User: How can an antibody grip a protein surface that mixes greasy side chains, acidic groups and exposed loop backbone, when every polar group it buries must give up water? My target is the sulfurtransferase complex subunit TusB from Thalassolituus.

Target: MTLHLLFTSQLSSLNDLRRSLSSEDAIAFIGDGVYALPNWDSSHPCYYRIADCTQRGLSEIPGAIAIDDAQWVELCLQYPRTLSWKL

Starting antibody Fv: VH: QVQLVQSGAEVKKPGSSVKVSCKASGGSSNDFIMSWVRQAPGQGLEYLGYILWIFGTANYNEKFKGRVTITADKSTSTAYMELSSLRSEDTAVYYCARGDLGRYLFDFKNFVWGQGTMVTVSS VL: DVVMTQSPLSLPVTLGQPASISCRSSQSFNYEYAQNYFNWFQQRPGQSPRRLIYKISTRDSGVPDRFSGSGSGTDFTLKISRVEAEDVGVYYCMQTVQNPWTFGQGTKLEIK

This is the structural model for those sequences.
Amino acid sequence: MTLHLLFTSQLSSLNDLRRSLSSEDAIAFIGDGVYALPNWDSSHPCYYRIADCTQRGLSEIPGAIAIDDAQWVELCLQYPRTLSWKL
Amino acid sequence: QVQLVQSGAEVKKPGSSVKVSCKASGGSSNDFIMSWVRQAPGQGLEYLGYILWIFGTANYNEKFKGRVTITADKSTSTAYMELSSLRSEDTAVYYCARGDLGRYLFDFKNFVWGQGTMVTVSS
Amino acid sequence: DVVMTQSPLSLPVTLGQPASISCRSSQSFNYEYAQNYFNWFQQRPGQSPRRLIYKISTRDSGVPDRFSGSGSGTDFTLKISRVEAEDVGVYYCMQTVQNPWTFGQGTKLEIK
Repeated sequence: MTLHLLFTSQLSSLNDLRRSLSSEDAIAFIGDGVYALPNWDSSHPCYYRIADCTQRGLSEIPGAIAIDDAQWVELCLQYPRTLSWKL
Repeated sequence: QVQLVQSGAEVKKPGSSVKVSCKASGGSSNDFIMSWVRQAPGQGLEYLGYILWIFGTANYNEKFKGRVTITADKSTSTAYMELSSLRSEDTAVYYCARGDLGRYLFDFKNFVWGQGTMVTVSS
Repeated sequence: DVVMTQSPLSLPVTLGQPASISCRSSQSFNYEYAQNYFNWFQQRPGQSPRRLIYKISTRDSGVPDRFSGSGSGTDFTLKISRVEAEDVGVYYCMQTVQNPWTFGQGTKLEIK
């Protein structure tokens, strides 16, 4: 089980993330990564930081799981592995 | 595959409380919700609330807010539903139901029910 | 609360014949992602419910292809193309669009 931390909406990173996903993985959309969430289409659980949407003037994204900073830390602790996608 | 096993039937007096357990076996992910639904004899299904397992945060049907408490013990993979101030109309089979999270919250990849727990409230 | 109204409430069917169950919601599901929150459940006599259909029309794992779902807006339908003896039970629609989640009253399917 891997938690994927997506910090970018760059297409190359999104394509690499799609290729790396296993069935029990989850995705957290962080920073500029929040721009990728509305069009994300895999069946994996999706989390996003509320603060990153607020800072960018974005509305809450229906159906995805909004998390605060304490929940982000807890989410990372619940997974044995994390993988970051920054560029 | 996930299986849910609930605690045994209970007979309770009006004004008391009941705590029903639901133990999960078989899953490896914490990305699920555990919900609680009841069914009075010969009646339909009524939603009580859920707990988002990974964070331990509960959400309730307002009809039962103040009387229902939903909790989780991750170390034993067990969810609990406690209903207080029992009345005769609370007589029902109480089900736990687990939904494995997908892309959207409440759009579940899998949805599995426990066997049910009969709670009878009588004087 | 979103009220889910099923019709009919009692459905006697001859083996091998088609069956159709309607569910009408008190609020429209005409927005993006609304389909994700509409489900059908089957409860056989003496058993726990099981999910048949989710996302309005997607069959759950292990559900025979004689079951199909359709609908939009306020009107949804579960169809069984050819009823078998094992299909006896009560069928419920459910919405998870809004809290509280609500079920229809149930449709009891019986073999005549």

Model: It needs to cover the nonpolar patches while giving buried polar groups new partners. The structures and binding outcomes here all come from prediction, not from experiment. Residues are numbered sequentially along each chain, not by an antibody scheme.

User: I claim that swapping heavy-chain Leu52 to His and Phe55 to Met improves on the start. Agree or disagree?

Model: Disagree; predicted binding is far worse. In the start, Phe55 lies against target Tyr47, Ile67, Gln71, Glu74 and Leu75, while Leu52 grazes target Ile65. The variant has no reliable pose, so contacts cannot explain the loss.

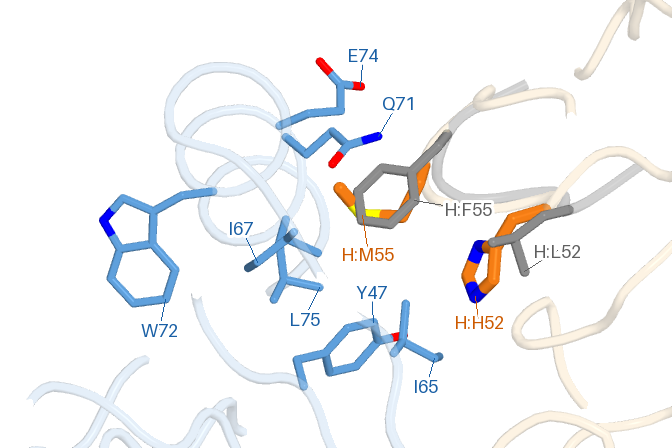
Heavy-chain Leu52 to His and Phe55 to Met near target Tyr47 and Ile65, with old side chains gray, new ones orange and target residues blue. In every panel, a dashed line is a polar contact in that particular model; the description keeps to bonds found in a majority of the models.

User: Does the variant with heavy-chain Phe55 to Tyr and Arg103 to Tyr, plus light-chain Tyr37 to Leu, retain less affinity?

Model: Yes, far less is predicted. The swaps alter the Phe55 ring, a faint Tyr37 contact with target Gly63, and an arginine that hydrogen-bonds to the backbone of target Leu37 and Trp40. No dependable pose emerges to show which matters.

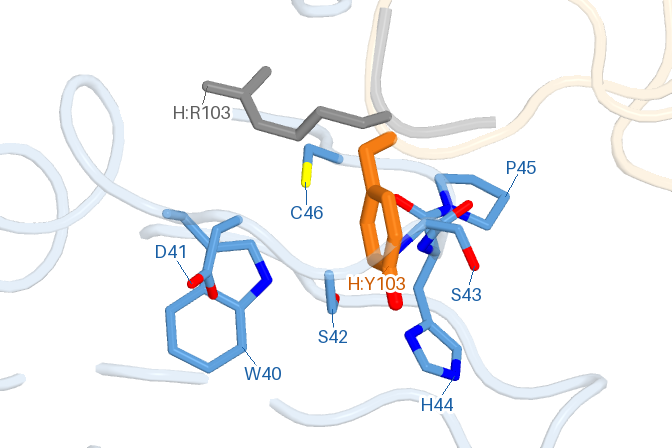
Heavy-chain Arg103 to Tyr, overlaid on the earlier pose near target Trp40 and Cys46.

User: How does heavy-chain Leu101 to Gly fare?

Model: It fares better in the prediction and becomes the current lead. Leucine rests on target Pro45, which glycine only brushes. Heavy-chain Leu52, Ile54 and Arg103 gain packing on target Ile65, Tyr47 and Leu37 respectively, though light-chain Tyr33 loses its hydrogen bond to target Pro38. Less bulk may let the neighbours settle closer.

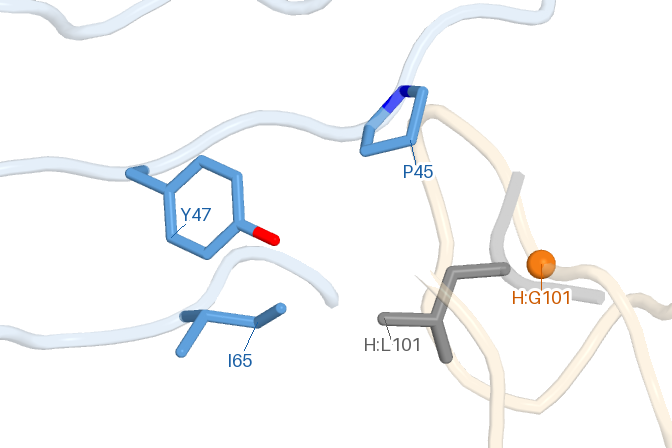
Heavy-chain Leu101 to Gly beside target Pro45, Tyr47 and Ile65.

User: What is your verdict on heavy-chain Ser28 to Thr and Asn30 to Ile, with light-chain Asn30 to Leu?

Model: Favourable; predicted binding rises, and all three swaps carry forward. Heavy-chain position 30 trades a hydrogen bond to target Gln78 for packing against target Met1, Gln78 and Tyr79. That nonpolar cover plausibly helps, although no variant isolates it. Thr28 keeps the hydrogen bond to target Glu24, and the light-chain position makes no lasting contact either way.

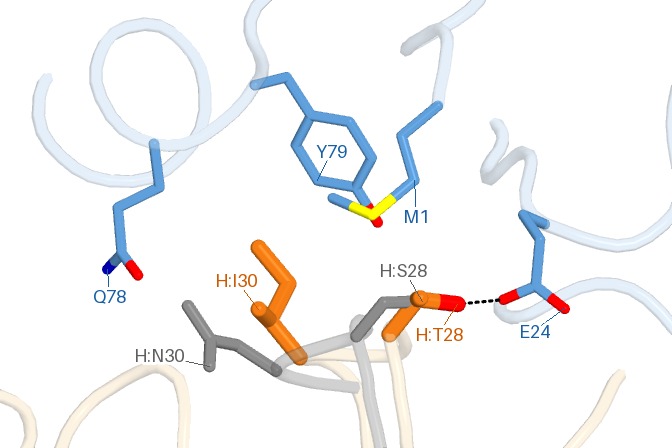
Heavy-chain Ser28 to Thr and Asn30 to Ile near target Met1, Glu24, Gln78 and Tyr79.

User: Heavy-chain Thr28 to Asn, Gly102 to Ile and Arg103 to Tyr together beat the current lead. Agree or disagree?

Model: Disagree; modelled binding is far worse. Arg103 bonds to the backbone of target Leu37, Trp40 and Pro62, whereas tyrosine finds no stable partner. Asn28 reaches target Met1 and Tyr79, and Ile102 meets target Ser42 and Ser43, but these gains apparently cannot compensate.

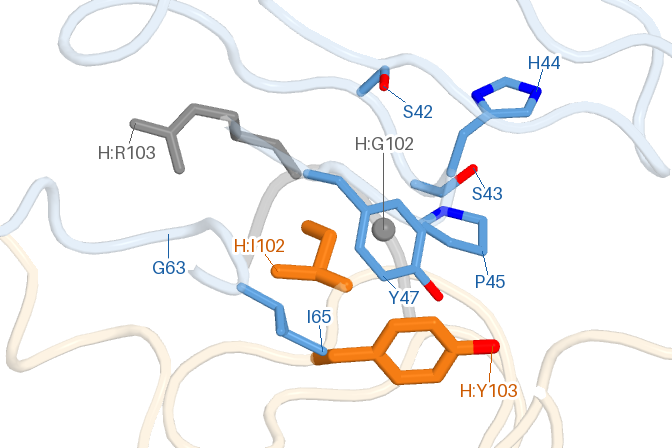
Heavy-chain Gly102 to Ile and Arg103 to Tyr near target Ser42 and Ser43, with the old binder overlaid on the new pose.

User: Is less affinity retained with heavy-chain Asp31 to Asn, Gly101 to Leu and Arg103 to Lys?

Model: Yes, less is expected. Asn31 keeps the hydrogen bonds to target Tyr47 and Tyr79 but stops packing against Tyr47. Leu101 returns to target Pro45, and Lys103 bonds to target Pro38 in place of Pro62. This variant alone cannot apportion the loss.

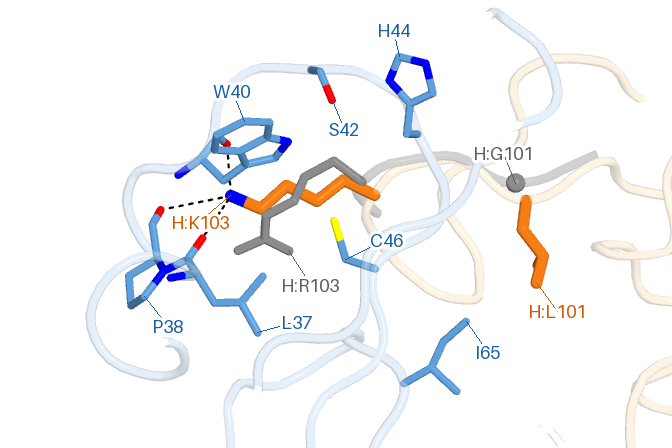
Heavy-chain Gly101 to Leu and Arg103 to Lys near target Leu37, Pro38 and Trp40.

User: How does heavy-chain Arg103 to Lys fare alone?

Model: Its computed binding is worse. Lysine bonds to the backbone of target Leu37, Pro38 and Trp40, but lacks arginine's bond to Pro62 and its packing against Trp40. Both are positive, so arginine's flat, branched tip probably bridges these backbone carbonyls better.

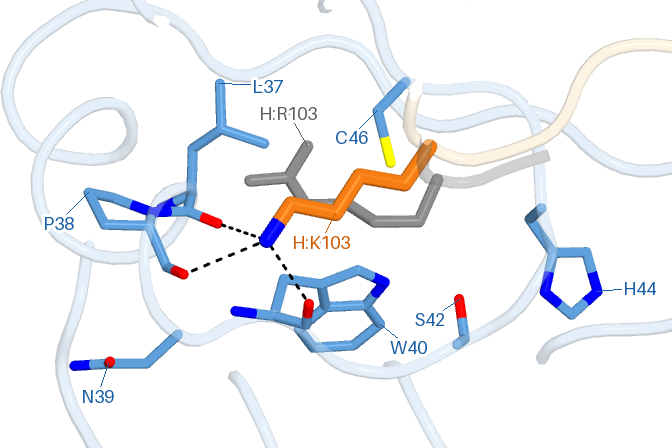
Heavy-chain Arg103 to Lys among target Leu37, Pro38, Trp40 and Cys46.

User: What verdict goes to heavy-chain Leu52 to Phe with Arg103 to Lys?

Model: Unfavourable; predicted binding drops. Where leucine only skims target Ile65, phenylalanine presses on both Ile65 and Tyr47. Lysine again misses target Pro62, and the added packing seems insufficient to offset losing arginine.

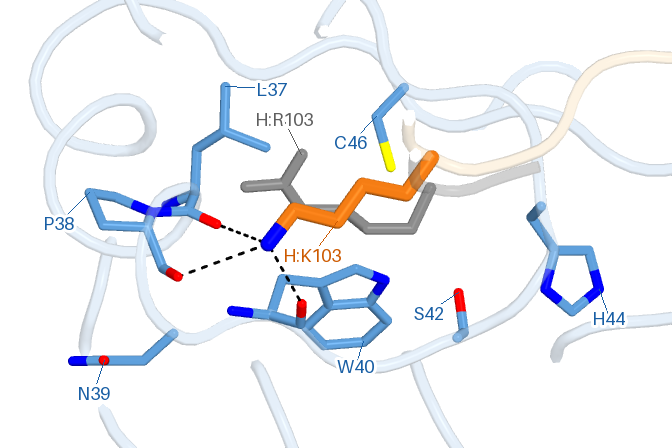
Heavy-chain Arg103 to Lys near target Trp40, His44 and Cys46.

User: Suppose I say heavy-chain Ser29 to Lys, Asp31 to Lys and Gly101 to Thr make a better binder. Do you agree?

Model: I disagree; it is predicted to bind far worse. In the current lead, Ser29 has no regular partner, Gly101 scarcely meets the target, and Asp31 bonds to target Tyr47 and Tyr79. Lysine's side chain cannot accept hydrogen bonds, which may matter, but there is no trustworthy pose to check.

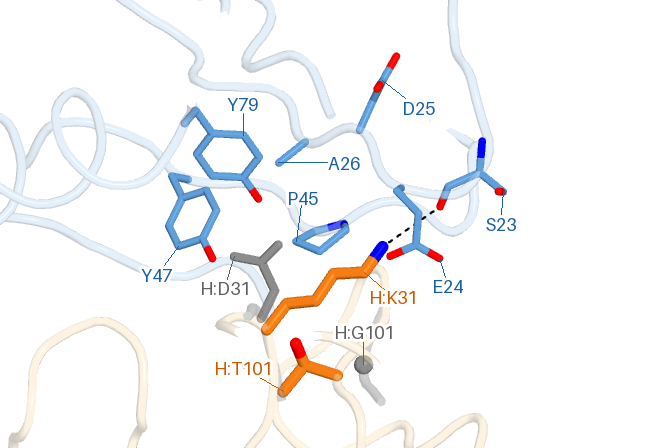
Heavy-chain Asp31 to Lys and Gly101 to Thr near target Pro45, Tyr47 and Tyr79.

User: Does heavy-chain Asp31 to Asn by itself retain less affinity?

Model: Yes, it retains less in the prediction. Both hydrogen bonds to the target tyrosines survive, but packing on Tyr47 goes. Heavy-chain Thr28 also loses its bond to target Glu24, and Arg103 its packing on target Leu37 and Trp40. A charged carboxylate may be a stronger partner for the tyrosine hydroxyls than a neutral amide.

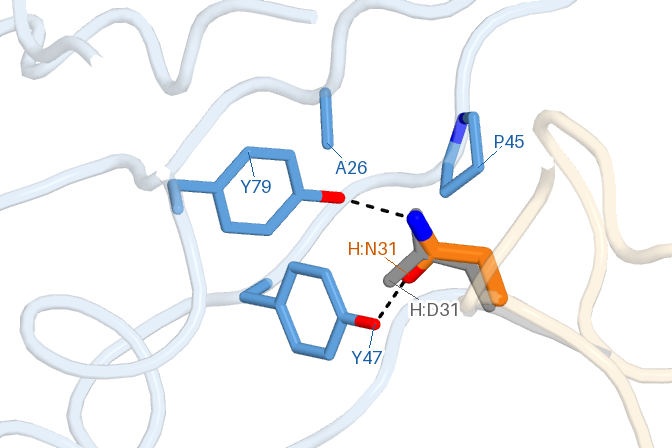
Heavy-chain Asp31 to Asn beside target Pro45, Tyr47 and Tyr79.

User: How do heavy-chain Ile30 to Leu and Asp31 to Asn fare with light-chain Ile56 to Val?

Model: They are predicted to fare worse. Leu30 keeps isoleucine's partners, and light-chain position 56 has no lasting contact before or after. Asn31 retains its packing on target Tyr47 here, so the missing charge is a more consistent explanation. Heavy-chain Arg103 again loses packing on target Leu37 and Trp40.

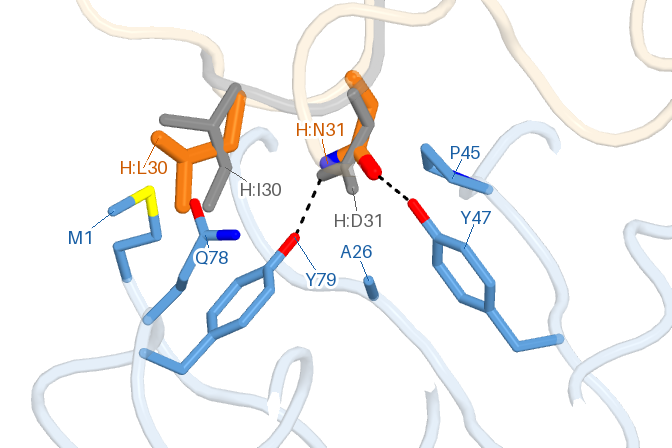
Heavy-chain Ile30 to Leu and Asp31 to Asn near target Met1, Tyr47 and Tyr79.

User: Your verdict on heavy-chain Ile54 to Asn, Phe55 to Tyr and Arg103 to Lys?

Model: Unfavourable; expected binding falls steeply. Ile54 covers target Tyr47 and Gln78, next to the Phe55 patch. Making both residues more polar may compound the cost of lysine, but the variant's placement is too uncertain to tell.

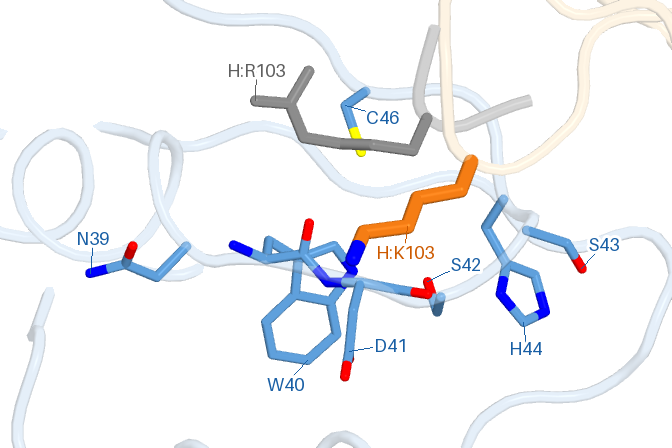
Heavy-chain Arg103 to Lys, overlaid on the earlier pose near target Trp40 and His44.

User: Heavy-chain Thr28 to Arg with light-chain Ala34 to Lys outdoes the current lead. Agree or disagree?

Model: Agree; it is predicted to bind better, and both swaps join the current lead. Threonine's hydrogen bond to target Glu24 becomes a salt bridge with added packing, and heavy-chain Arg103 gains a backbone bond to target Ser42. Light-chain position 34 has no steady partner either way, so the charge pair is the likelier cause, though it is not tested alone.

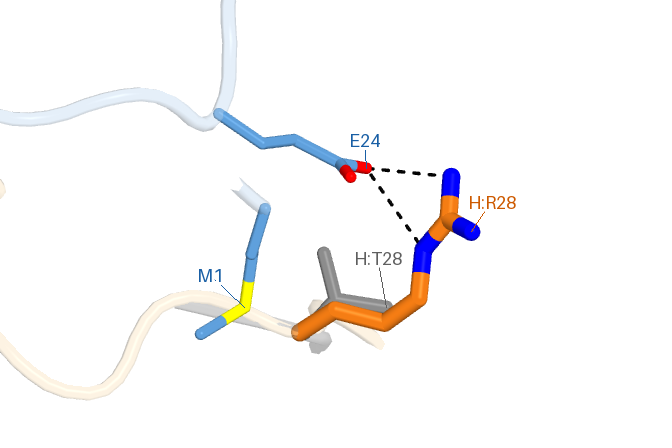
Heavy-chain Thr28 to Arg beside target Met1 and Glu24.

User: Do heavy-chain Arg28 to Ser, Ile30 to Arg and Asp31 to His leave less affinity?

Model: Yes, far less is computed. Ser28 gives up the salt bridge to target Glu24, and Arg30 keeps target Met1 but loses Gln78 and Tyr79. His31 still bonds to both target tyrosines, without the negative charge. Each swap could contribute.

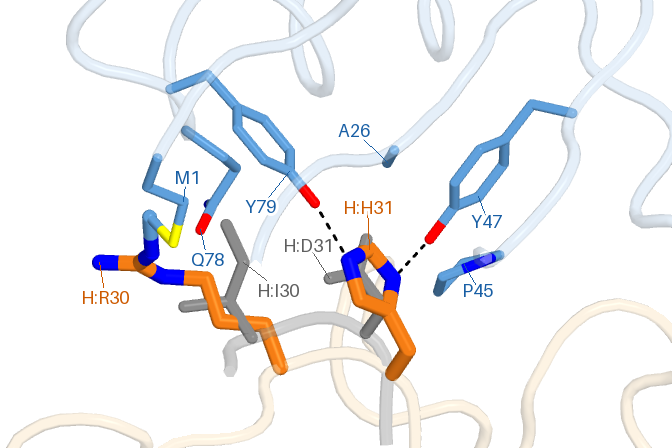
Heavy-chain Ile30 to Arg and Asp31 to His near target Met1, Tyr47 and Tyr79.

User: How does the variant with heavy-chain Asp31 to His and Leu105 to Ile fare?

Model: Far worse, as modelled. His31 bonds to target Tyr47 but no longer to Tyr79. Ile105 still touches target Ile65 but loses leucine's backbone hydrogen bond with target Gly63. Branching close to the backbone may disturb the loop, though the two swaps cannot be separated.

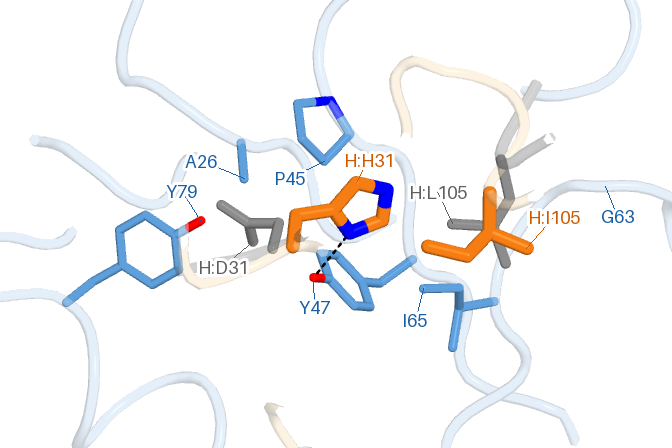
Heavy-chain Asp31 to His and Leu105 to Ile near target Tyr47, Gly63 and Ile65.

User: What verdict would you give heavy-chain Phe55 to Glu, Gly101 to Arg and Arg103 to Asn?

Model: Unfavourable; predicted binding drops sharply. An acid replaces the ring lying against target Leu75 and Glu74, bulk returns near target Pro45, and asparagine lacks arginine's reach. Without a credible pose, these remain possible causes only.

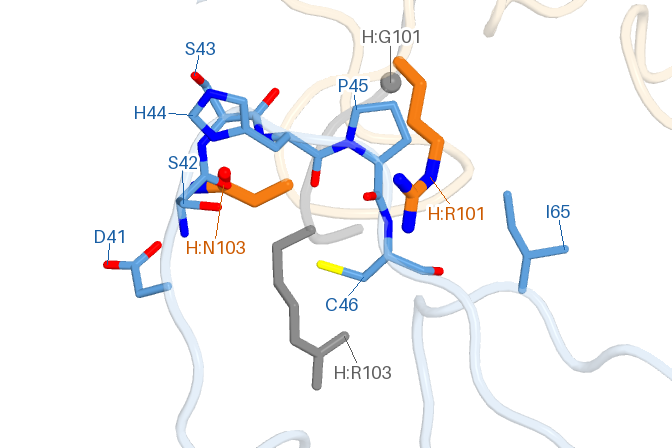
Heavy-chain Gly101 to Arg and Arg103 to Asn, overlaid on the earlier pose near target Ser43 and Pro45.

User: Which design is best overall?

Model: The one carrying heavy-chain Arg28, Ile30 and Gly101 with light-chain Leu30 and Lys34. It is predicted to bind far better than the start, with a confidently modelled interface.

Final design: VH: QVQLVQSGAEVKKPGSSVKVSCKASGGRSIDFIMSWVRQAPGQGLEYLGYILWIFGTANYNEKFKGRVTITADKSTSTAYMELSSLRSEDTAVYYCARGDGGRYLFDFKNFVWGQGTMVTVSS VL: DVVMTQSPLSLPVTLGQPASISCRSSQSFLYEYKQNYFNWFQQRPGQSPRRLIYKISTRDSGVPDRFSGSGSGTDFTLKISRVEAEDVGVYYCMQTVQNPWTFGQGTKLEIK

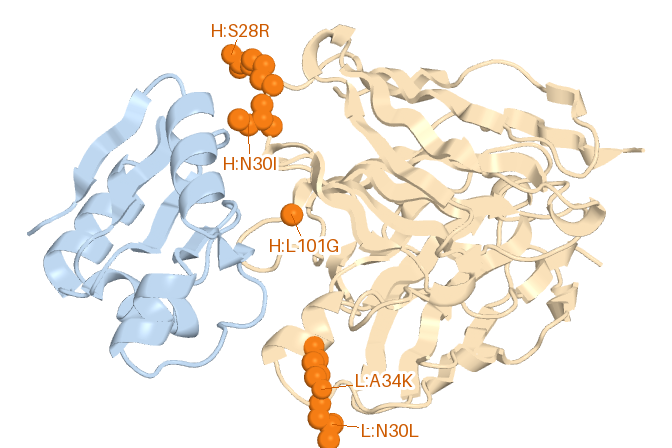
The final complex, with the target pale blue, the binder pale orange and side chains that differ from the start as orange spheres.

User: So what does this target want from a binder?

Model: The predictions favour an interface carried by the heavy chain. Single swaps support arginine at 103 to bridge the backbone of target Leu37, Trp40 and Pro62, aspartate at 31 for target Tyr47 and Tyr79, and glycine at 101.

Combined swaps suggest, less firmly, arginine at heavy-chain 28 opposite target Glu24, isoleucine at 30 against target Met1, Gln78 and Tyr79, nonpolar side chains at 54 and 55, and leucine at 105 beside target Gly63 and Ile65.

The predictions argue against bulk at heavy-chain 101 and against replacing Phe55, though that ring is never swapped alone. They also disfavour the seemingly mild lysine at 103 and asparagine at 31, which keep most contacts yet lower the expected affinity.